# Reviewing a helical minibinder against Strongyloides FAM136A

The surface that this binder covers on protein FAM136A from Strongyloides is long and mostly helical. Methionines, leucines and aromatic side chains run along it, interspersed with polar and charged groups. The binder, 66 residues long, lays two helices joined by a loop across this surface.

Target sequence: MEKAQQRMTESMEEFIDEIDRKYLRRIKKEMFDCSSRCLDDRSLKRTETESCIESCSSSIEMAQKYFNKELGTLGEQLNRCVMSGYDKTVQKYGEPKNNEEAKKIQKLMETQVTNCVNDHIALLPNIEKKFVNDLYNKLK

Starting binder sequence: MKRLKKFAEQIAPVLDTNLEAMKKMNKVFGGSSDDEESEDEKKLRKSNERFKKRLFKAFEKEEKED

Predicted structure:
């Protein structure tokens, strides 16, 4: 169990770092360049400058909403995978009546959770590809 | 029965890893304060709490039947 959690955490960290390096820094740079142009325009009133800068964050906000939705969906899928594995194990072997049967269920569930984590990690590249195709390539 | 309860406690962090990843990703975007939860974060947190409750309840029921 601790190895599955550690592997999950490390994979998510690597995914976040990769998405940042490949895509988000460029989107953020464009946001900051846009904001800089707003500040250079000395003809704007203070509130107009604030509105100008606010409008520069549309692309980064869309990317944030996209990843929040996709990671949320993936997290719900992991939850269902784990609970389904438990339900199927109990359906096949019955509810444990004592510590020995509980120990057997625990070992089976460790395998099921590990498989759920592996499937979860395997889907991360698909989330990246969908982001690029659905959103990133359409940003200007 | 202590083993089942301990096992449920070991599963819970696995379920929470995506929520923590969403929080880390949101910090990378730099657009929200540390205290604000997005709607998708809130949905996943509540979902995780529901699954954890169901998981712990299943193991508690087994303890009582012994």
């Amino acid at each position: 169990m601790e190895k599955a959690q550690q592997r999950m955490t490390e994979s998510m960290e690597e995914f976040i770092d990769e998405i940042d390096r490949k895509y988000l820094r460029r989107i953020k740079k464009e946001m900051f360049d846009c904001s800089s142009r707003c500040l250079d325009d000395r003809s704007l009133k203070r509130t107009e400058t604030e509105s100008c800068i606010e409008s520069c964050s549309s692309s980064i906000e869309m990317a944030q909403k996209y990843f929040n939705k996709e990671l949320g969906t993936l997290g719900e899928q992991l939850n269902r995978c784990v609970m389904s594995g438990y339900d199927k194990t109990v359906q096949k072997y019955g509810e444990p009546k004592n510590n020995e049967e509980a120990k057997k269920i625990q070992k089976l569930m460790e395998t099921q959770v590990t498989n759920c984590v592996n499937d979860h990690i395997a889907l991360l590249p698909n989330i990246e590809k969908k982001f690029v195709n659905d959103l990133y390539n359409k940003l200007k | 029965m202590k083993r089942l309860k301990k096992f449920a406690e070991q599963i819970a962090p696995v379920l929470d890893t995506n929520l923590e990843a969403m929080k880390k990703m949101n910090k990378v975007f730099g657009g929200s304060s540390d205290d604000e939860e997005s709607e998708d974060e809130k949905k996943l947190r509540k979902s995780n709490e529901r699954f954890k409750k169901r998981l712990f309840k299943a193991f508690e029921k087994e303890e009582k039947e012994d």

All structures and binding effects here are computed rather than measured, and they may be mistaken.

The binder's first helix runs from target Ala102 and Gln106, past Met12 and Leu71, to Leu24 and Phe67. Its second helix returns along target Asn79, Met83 and Tyr86. Each variant makes a pair of mutations in the best design so far, so its outcome belongs to the pair.

## F7K and K24R

Binder Phe7 rests against target Met1, Gln106, Met109 and Glu110, while binder Lys24 forms a salt bridge with target Glu13. The prediction for F7K with K24R is a regression from the starting design, which is retained.

Arg24 preserves the salt bridge, but Lys7 holds on to target Gln106 alone. Replacing a hydrophobic ring with a charged group beside the target's methionines is the likelier cost.

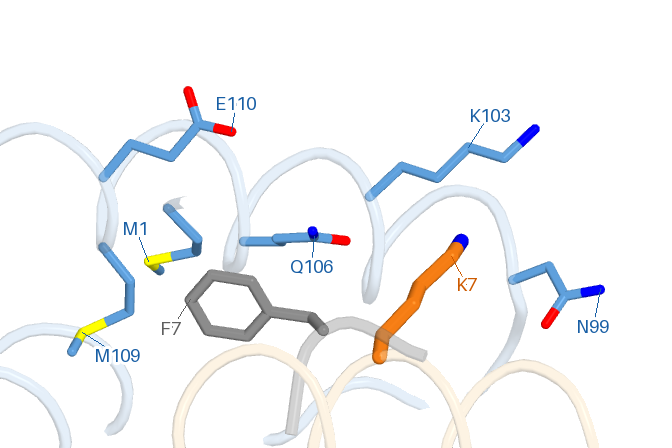
F7K near target Met1, Gln106, Met109 and Glu110, with the old side chain in gray, the new one in orange and target residues in blue. Only one of the repeated predictions is pictured each time, with dashes for its possible hydrogen bonds; the text goes by what most predictions agree on, which may be fewer bonds.

## L4F and E62D

Binder Leu4 touches target Ala102, and binder Glu62 lies against target Pro96, near the like charge of Glu95. In this binder, L4F with E62D is not predicted to alter binding appreciably, and neither is kept.

Phe4 adds target Pro96 to its contacts. The shorter Asp62 withdraws from both Glu95 and Pro96 and only grazes target Lys97, so small gains and losses may cancel.

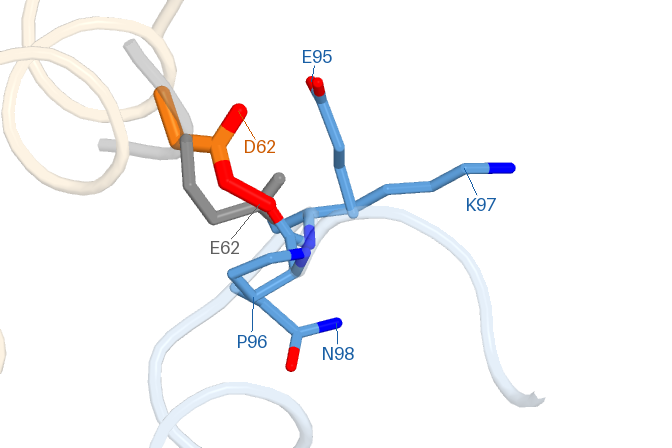
E62D beside target Glu95, Pro96, Lys97 and Asn98.

## R54I and E62A

Binder Arg54 leans on target Met83 and pairs with Asp87, while binder Glu62 again sits by target Glu95 and Pro96. Evaluated for their effect on binding, R54I and E62A receive a neutral computed call, and the starting design stays.

Ile54 and Ala62 still touch target Met83 and Pro96, respectively. Removing a repulsion may offset losing a salt bridge, or neither interaction may matter much.

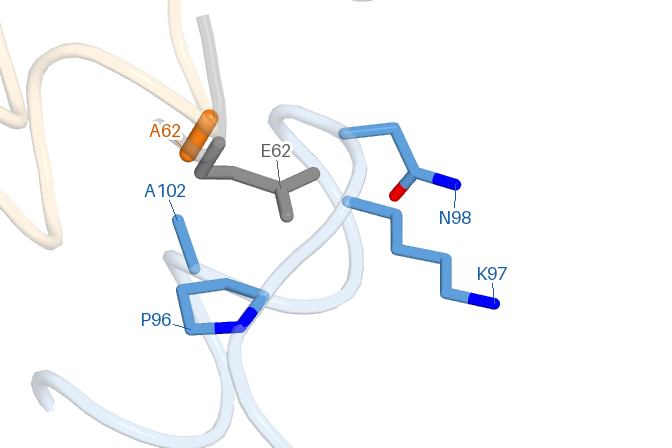
E62A near target Pro96, Lys97 and Ala102, with the old binder laid onto the new pose.

## F7V and A21F

Binder Phe7 covers target Met1, Gln106, Met109 and Glu110, whereas binder Ala21 reaches only target Met12. Predicted binding after F7V and A21F is better than that of the starting design, and both are carried forward.

Phe21 sits among target Met12, Phe15, Ile16, Leu71 and Leu124, a hydrophobic pocket that a methyl group cannot fill. Val7 covers less than the old ring but still meets target Gln106 and Met109. Filling the pocket probably drives the gain, although no variant isolates it.

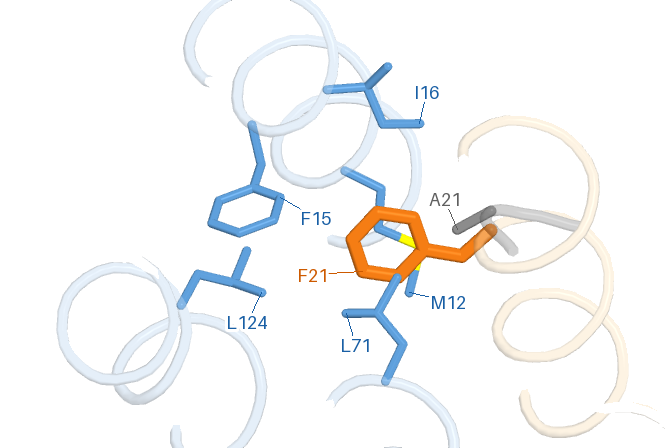
A21F among target Met12, Phe15, Ile16, Leu71 and Leu124.

## V14I and F51V

Binder Val14 now touches target Val113, and binder Phe51 lies across target Asn79 and Met83. Against the target, V14I with F51V is a modelled improvement on the best design so far, and both are adopted.

Ile14 reaches target Met1, Gln5 and Met8, while Val51 keeps the partners of the larger ring. The extra carbon at position 14 may improve the fit against the target's N-terminal helix, and position 51 appears not to need an aromatic.

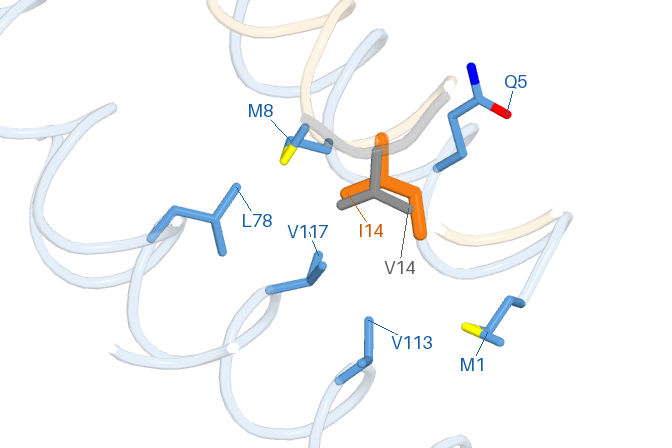
V14I with target Met1, Gln5, Met8 and Val113.

## V7L and F29T

Binder Val7 contacts target Gln106. At the far end of the same helix, Phe29 nestles among target Leu24, Ile60, Ala63, Gln64 and Phe67. V7L with F29T leaves expected binding about where it was, so the pair is set aside.

Leu7 extends to target Met109, while Thr29 retains only target Leu24 and Gln64. Either the changes compensate, or the ring at position 29 contributes less than its many neighbors suggest.

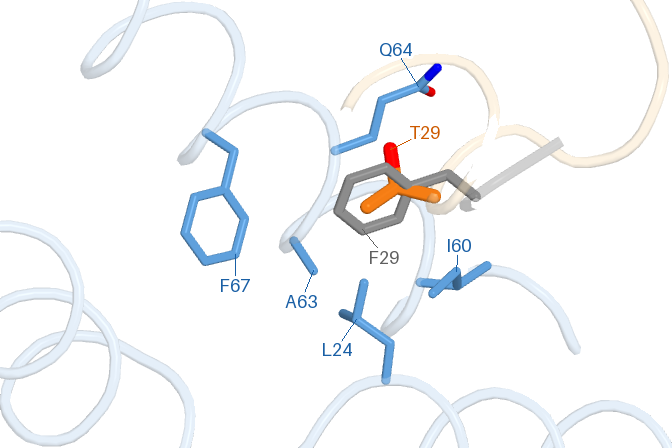
F29T with target Leu24, Ile60, Ala63, Gln64 and Phe67.

## L4K and F21W

Binder Leu4 touches target Ile105, and binder Phe21 occupies the pocket between target Met12 and Leu124. The predicted effect of L4K with F21W on binding is unfavorable, and both are dropped.

Lys4 finds no stable partner, and Trp21 keeps only target Met12. The indole may be too bulky for the pocket, and lysine is a poor match for a nonpolar contact. Either could account for the decline.

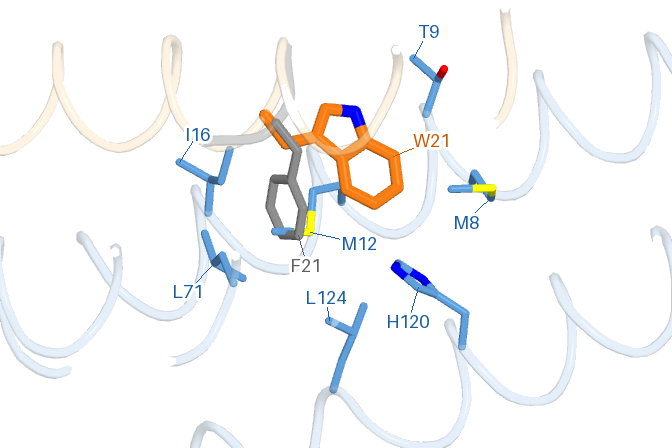
F21W near target Met12, Ile16, Leu71 and Leu124.

## F29M and S38T

Binder Phe29 covers the patch around target Leu24 and Phe67, and Ser38 in the binder's loop hydrogen-bonds to target Asn68. Computed binding after F29M and S38T is on par with that of the best design so far, which stands.

Met29 reaches everything the ring did, suggesting that a flexible hydrophobic chain can substitute for it. Thr38 stays against target Asn68 without the hydrogen bond.

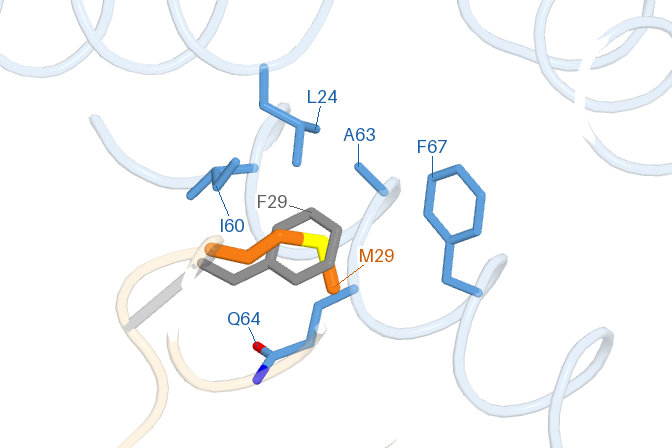
F29M among target Leu24, Ile60, Ala63, Gln64 and Phe67.

## P13K and T17A

Binder Pro13 only skims target Gln5. Binder Thr17 hydrogen-bonds to that glutamine and touches target Met8 and Met12. P13K with T17A is a predicted improvement on the best design so far, and both are carried forward.

Both new side chains meet the target only lightly, so their own contacts do not explain the gain. Proline interrupts helical hydrogen bonding and alanine favors helices more than threonine does, making a better-formed helix a plausible cause. Nearby, binder Ile11 gains contact with target Met109, and binder Ile14 with target Val117.

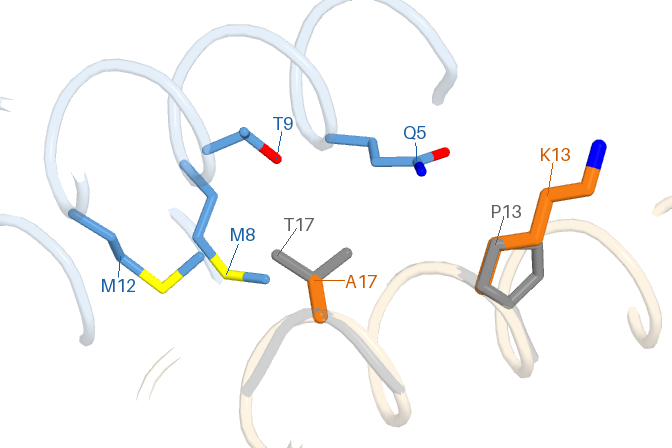
T17A and P13K beside target Gln5, Met8, Thr9 and Met12.

## Q10K and S38T

Binder Gln10 lies against target Met1, and binder Ser38 hydrogen-bonds to target Asn68. In this binder, Q10K with S38T makes little difference to modelled binding, and neither is retained.

Lys10 still meets target Met1, and this time Thr38 keeps the hydrogen bond. The replacements appear to do the same work as the originals.

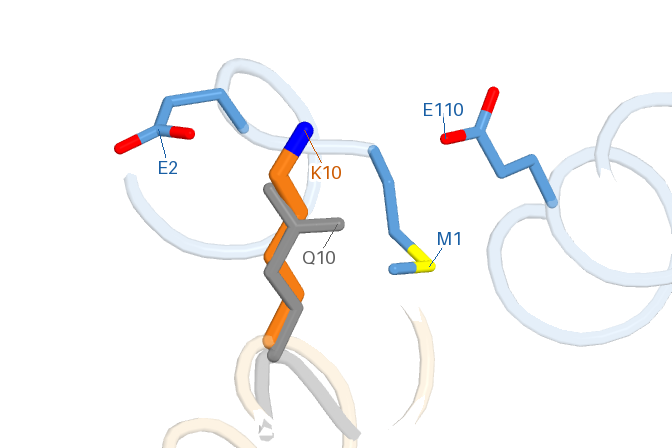
Q10K near target Met1, Glu2 and Glu110.

## N18S and M25Q

Binder Asn18 hydrogen-bonds to target His120, while binder Met25 sits among target Ile16, Ile19, Phe67 and Leu71. The computed call on binding for N18S with M25Q is unfavorable, so the pair is discarded.

Ser18 loses the hydrogen bond and makes only glancing contacts. Gln25 gives up target Ile19 and Phe67, and binder Phe21 loses target Leu124. A polar amide probably suits this hydrophobic stretch poorly, and serine may be too short to fill its site.

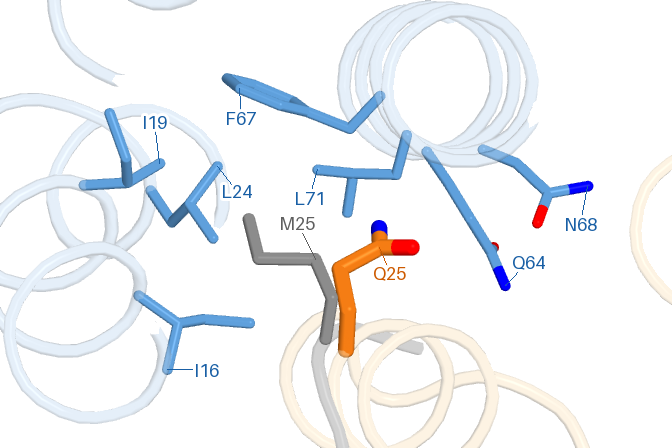
M25Q among target Ile16, Ile19, Phe67 and Leu71.

## N18M and F29L

Binder Asn18 has its hydrogen bond to target His120, and binder Phe29 its patch around target Leu24 and Phe67. Expected binding after N18M and F29L is comparable to that of the best design so far, which remains in place.

Met18 exchanges target His120 for Met8, Met12, Leu71, Leu74 and Gly75, while Leu29 preserves the ring's contacts. New hydrophobic packing may repay the lost hydrogen bond, something serine could not offer.

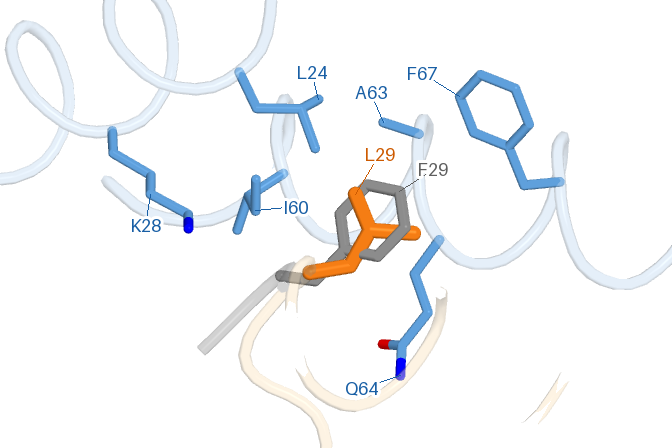
F29L with target Leu24, Lys28, Ile60 and Phe67.

## F29L and E63D

Binder Phe29 sits in the same patch, whereas Glu63 on the binder's second helix has no lasting target contact. The prediction for F29L with E63D is essentially no change from the best design so far, and neither is kept.

Asp63 also stays clear of the target, making this the cleanest look at position 29. Leucine again reaches all the ring's partners, so aromaticity seems unnecessary there.

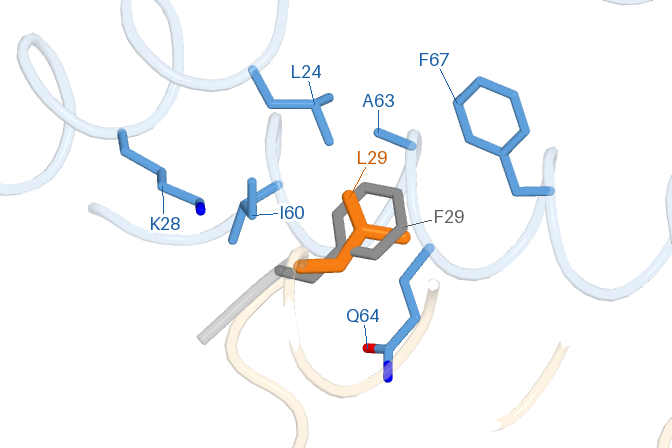
F29L beside target Leu24, Ala63, Gln64 and Phe67.

## M1T and S38N

The binder's own Met1 touches target Asn98 and Asn99, and its Ser38 hydrogen-bonds to target Asn68. M1T with S38N is not expected to shift binding noticeably, and the design is left as it is.

Thr1 contacts target Ala102 instead, and Asn38 merely brushes target Asn68. Both positions lie outside the binder's helices and may adapt at little cost.

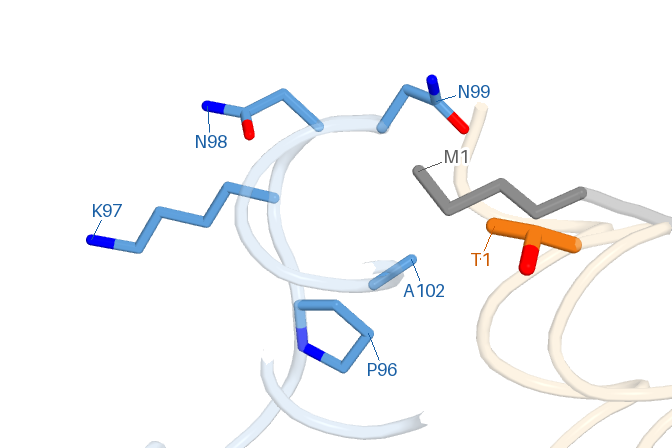
M1T near target Asn98, Asn99 and Ala102.

## A17F and S47F

Binder Ala17 lightly touches target Met8, Thr9 and Met12, and binder Ser47 hydrogen-bonds to target Asn79. The modelled effect of A17F with S47F on binding is unfavorable, and both are rejected.

Phe17 lies against target Gln5, Met8 and Met12, and Phe47 against target Glu76, Asn79 and Arg80. However, the serine's hydrogen bond is gone, and binder Val7 and Ile11 lose target Met109. The rings may nudge the binder out of place, and the polar surroundings of Phe47 probably offer little reward.

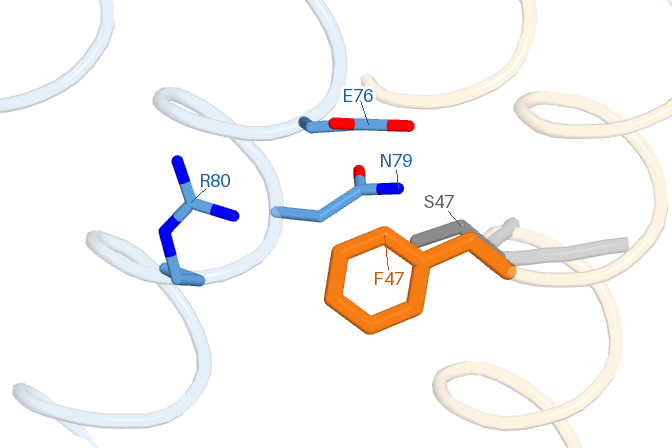
S47F beside target Glu76, Asn79 and Arg80.

## R3K and L55V

Binder Arg3 runs along target Ala102, Lys103 and Gln106, hydrogen-bonding to the glutamine. Binder Leu55 rests on target Met83 and Tyr86. Predicted binding after R3K and L55V is worse than that of the best design so far, so neither is adopted.

Lys3 loses the hydrogen bond and only skirts target Lys103 and Gln106, while Val55 scarcely reaches target Met83. Both mutations conserve chemical character but shorten the side chain, which suggests that reach matters at one or both sites.

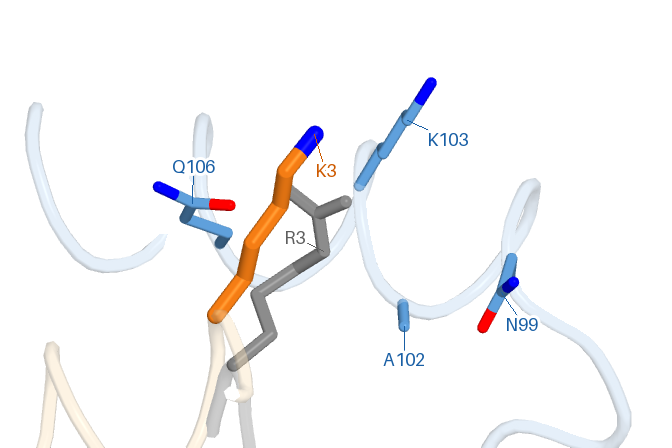
R3K near target Ala102, Lys103 and Gln106.

## M22L and N26S

Binder Met22 contacts target Asn68, Leu71 and Gly72, and binder Asn26 hydrogen-bonds to target Gln64 and Asn68. M22L with N26S brings no clear predicted change from the best design so far and is not carried forward.

Leu22 keeps target Asn68 and Leu71, and Ser26 still hydrogen-bonds to target Gln64. The surviving interactions appear sufficient.

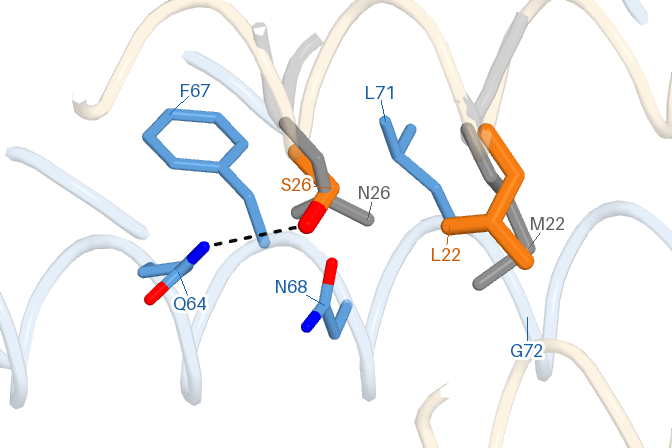
M22L and N26S with target Gln64, Asn68, Leu71 and Gly72.

## The resulting design and the target's preferences

The best design overall carries F7V, P13K, V14I, T17A, A21F and F51V. It is predicted to bind far better than the starting design, and its interface is modelled with confidence.

Final binder sequence: MKRLKKVAEQIAKILDANLEFMKKMNKVFGGSSDDEESEDEKKLRKSNERVKKRLFKAFEKEEKED

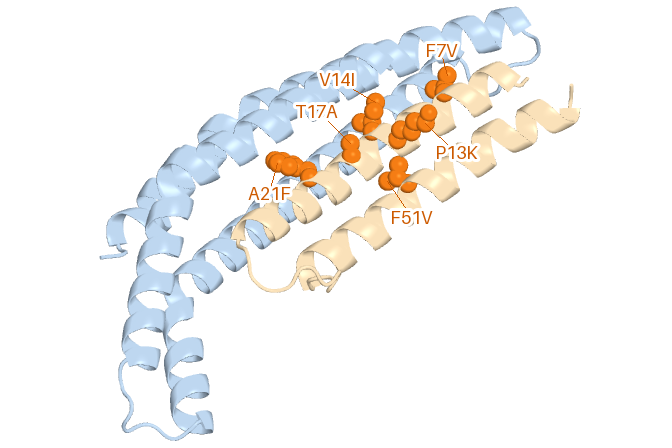
The whole final complex, with the target in pale blue, the binder in pale orange and side chains that differ from the start as orange spheres.

Because the mutations come in pairs, preferences at single positions are inferences. The predictions favor a hydrophobic face on the binder's first helix, centered on Phe21 and Met25 against target Ile16, Leu71 and their neighbors, and extended by binder Leu4, Val7, Ile11 and Ile14. They also favor a helix free of proline at position 13, with a small residue at 17. Binder position 18 can take either asparagine bonded to target His120 or methionine with broader packing, and position 29 accepts phenylalanine, leucine or methionine, with even threonine tolerated alongside V7L.

Around that core, the predictions favor keeping binder Arg3 against target Gln106 and binder Leu55 against target Met83 and Tyr86, while valine suffices at binder position 51. Changes at binder positions 1, 38, 62 and 63 show little effect. The choices to avoid, as far as the paired predictions show, are lysine at 4 or 7, tryptophan at 21, serine at 18 together with glutamine at 25, aromatic rings at 17 and 47, and shorter side chains at 3 and 55.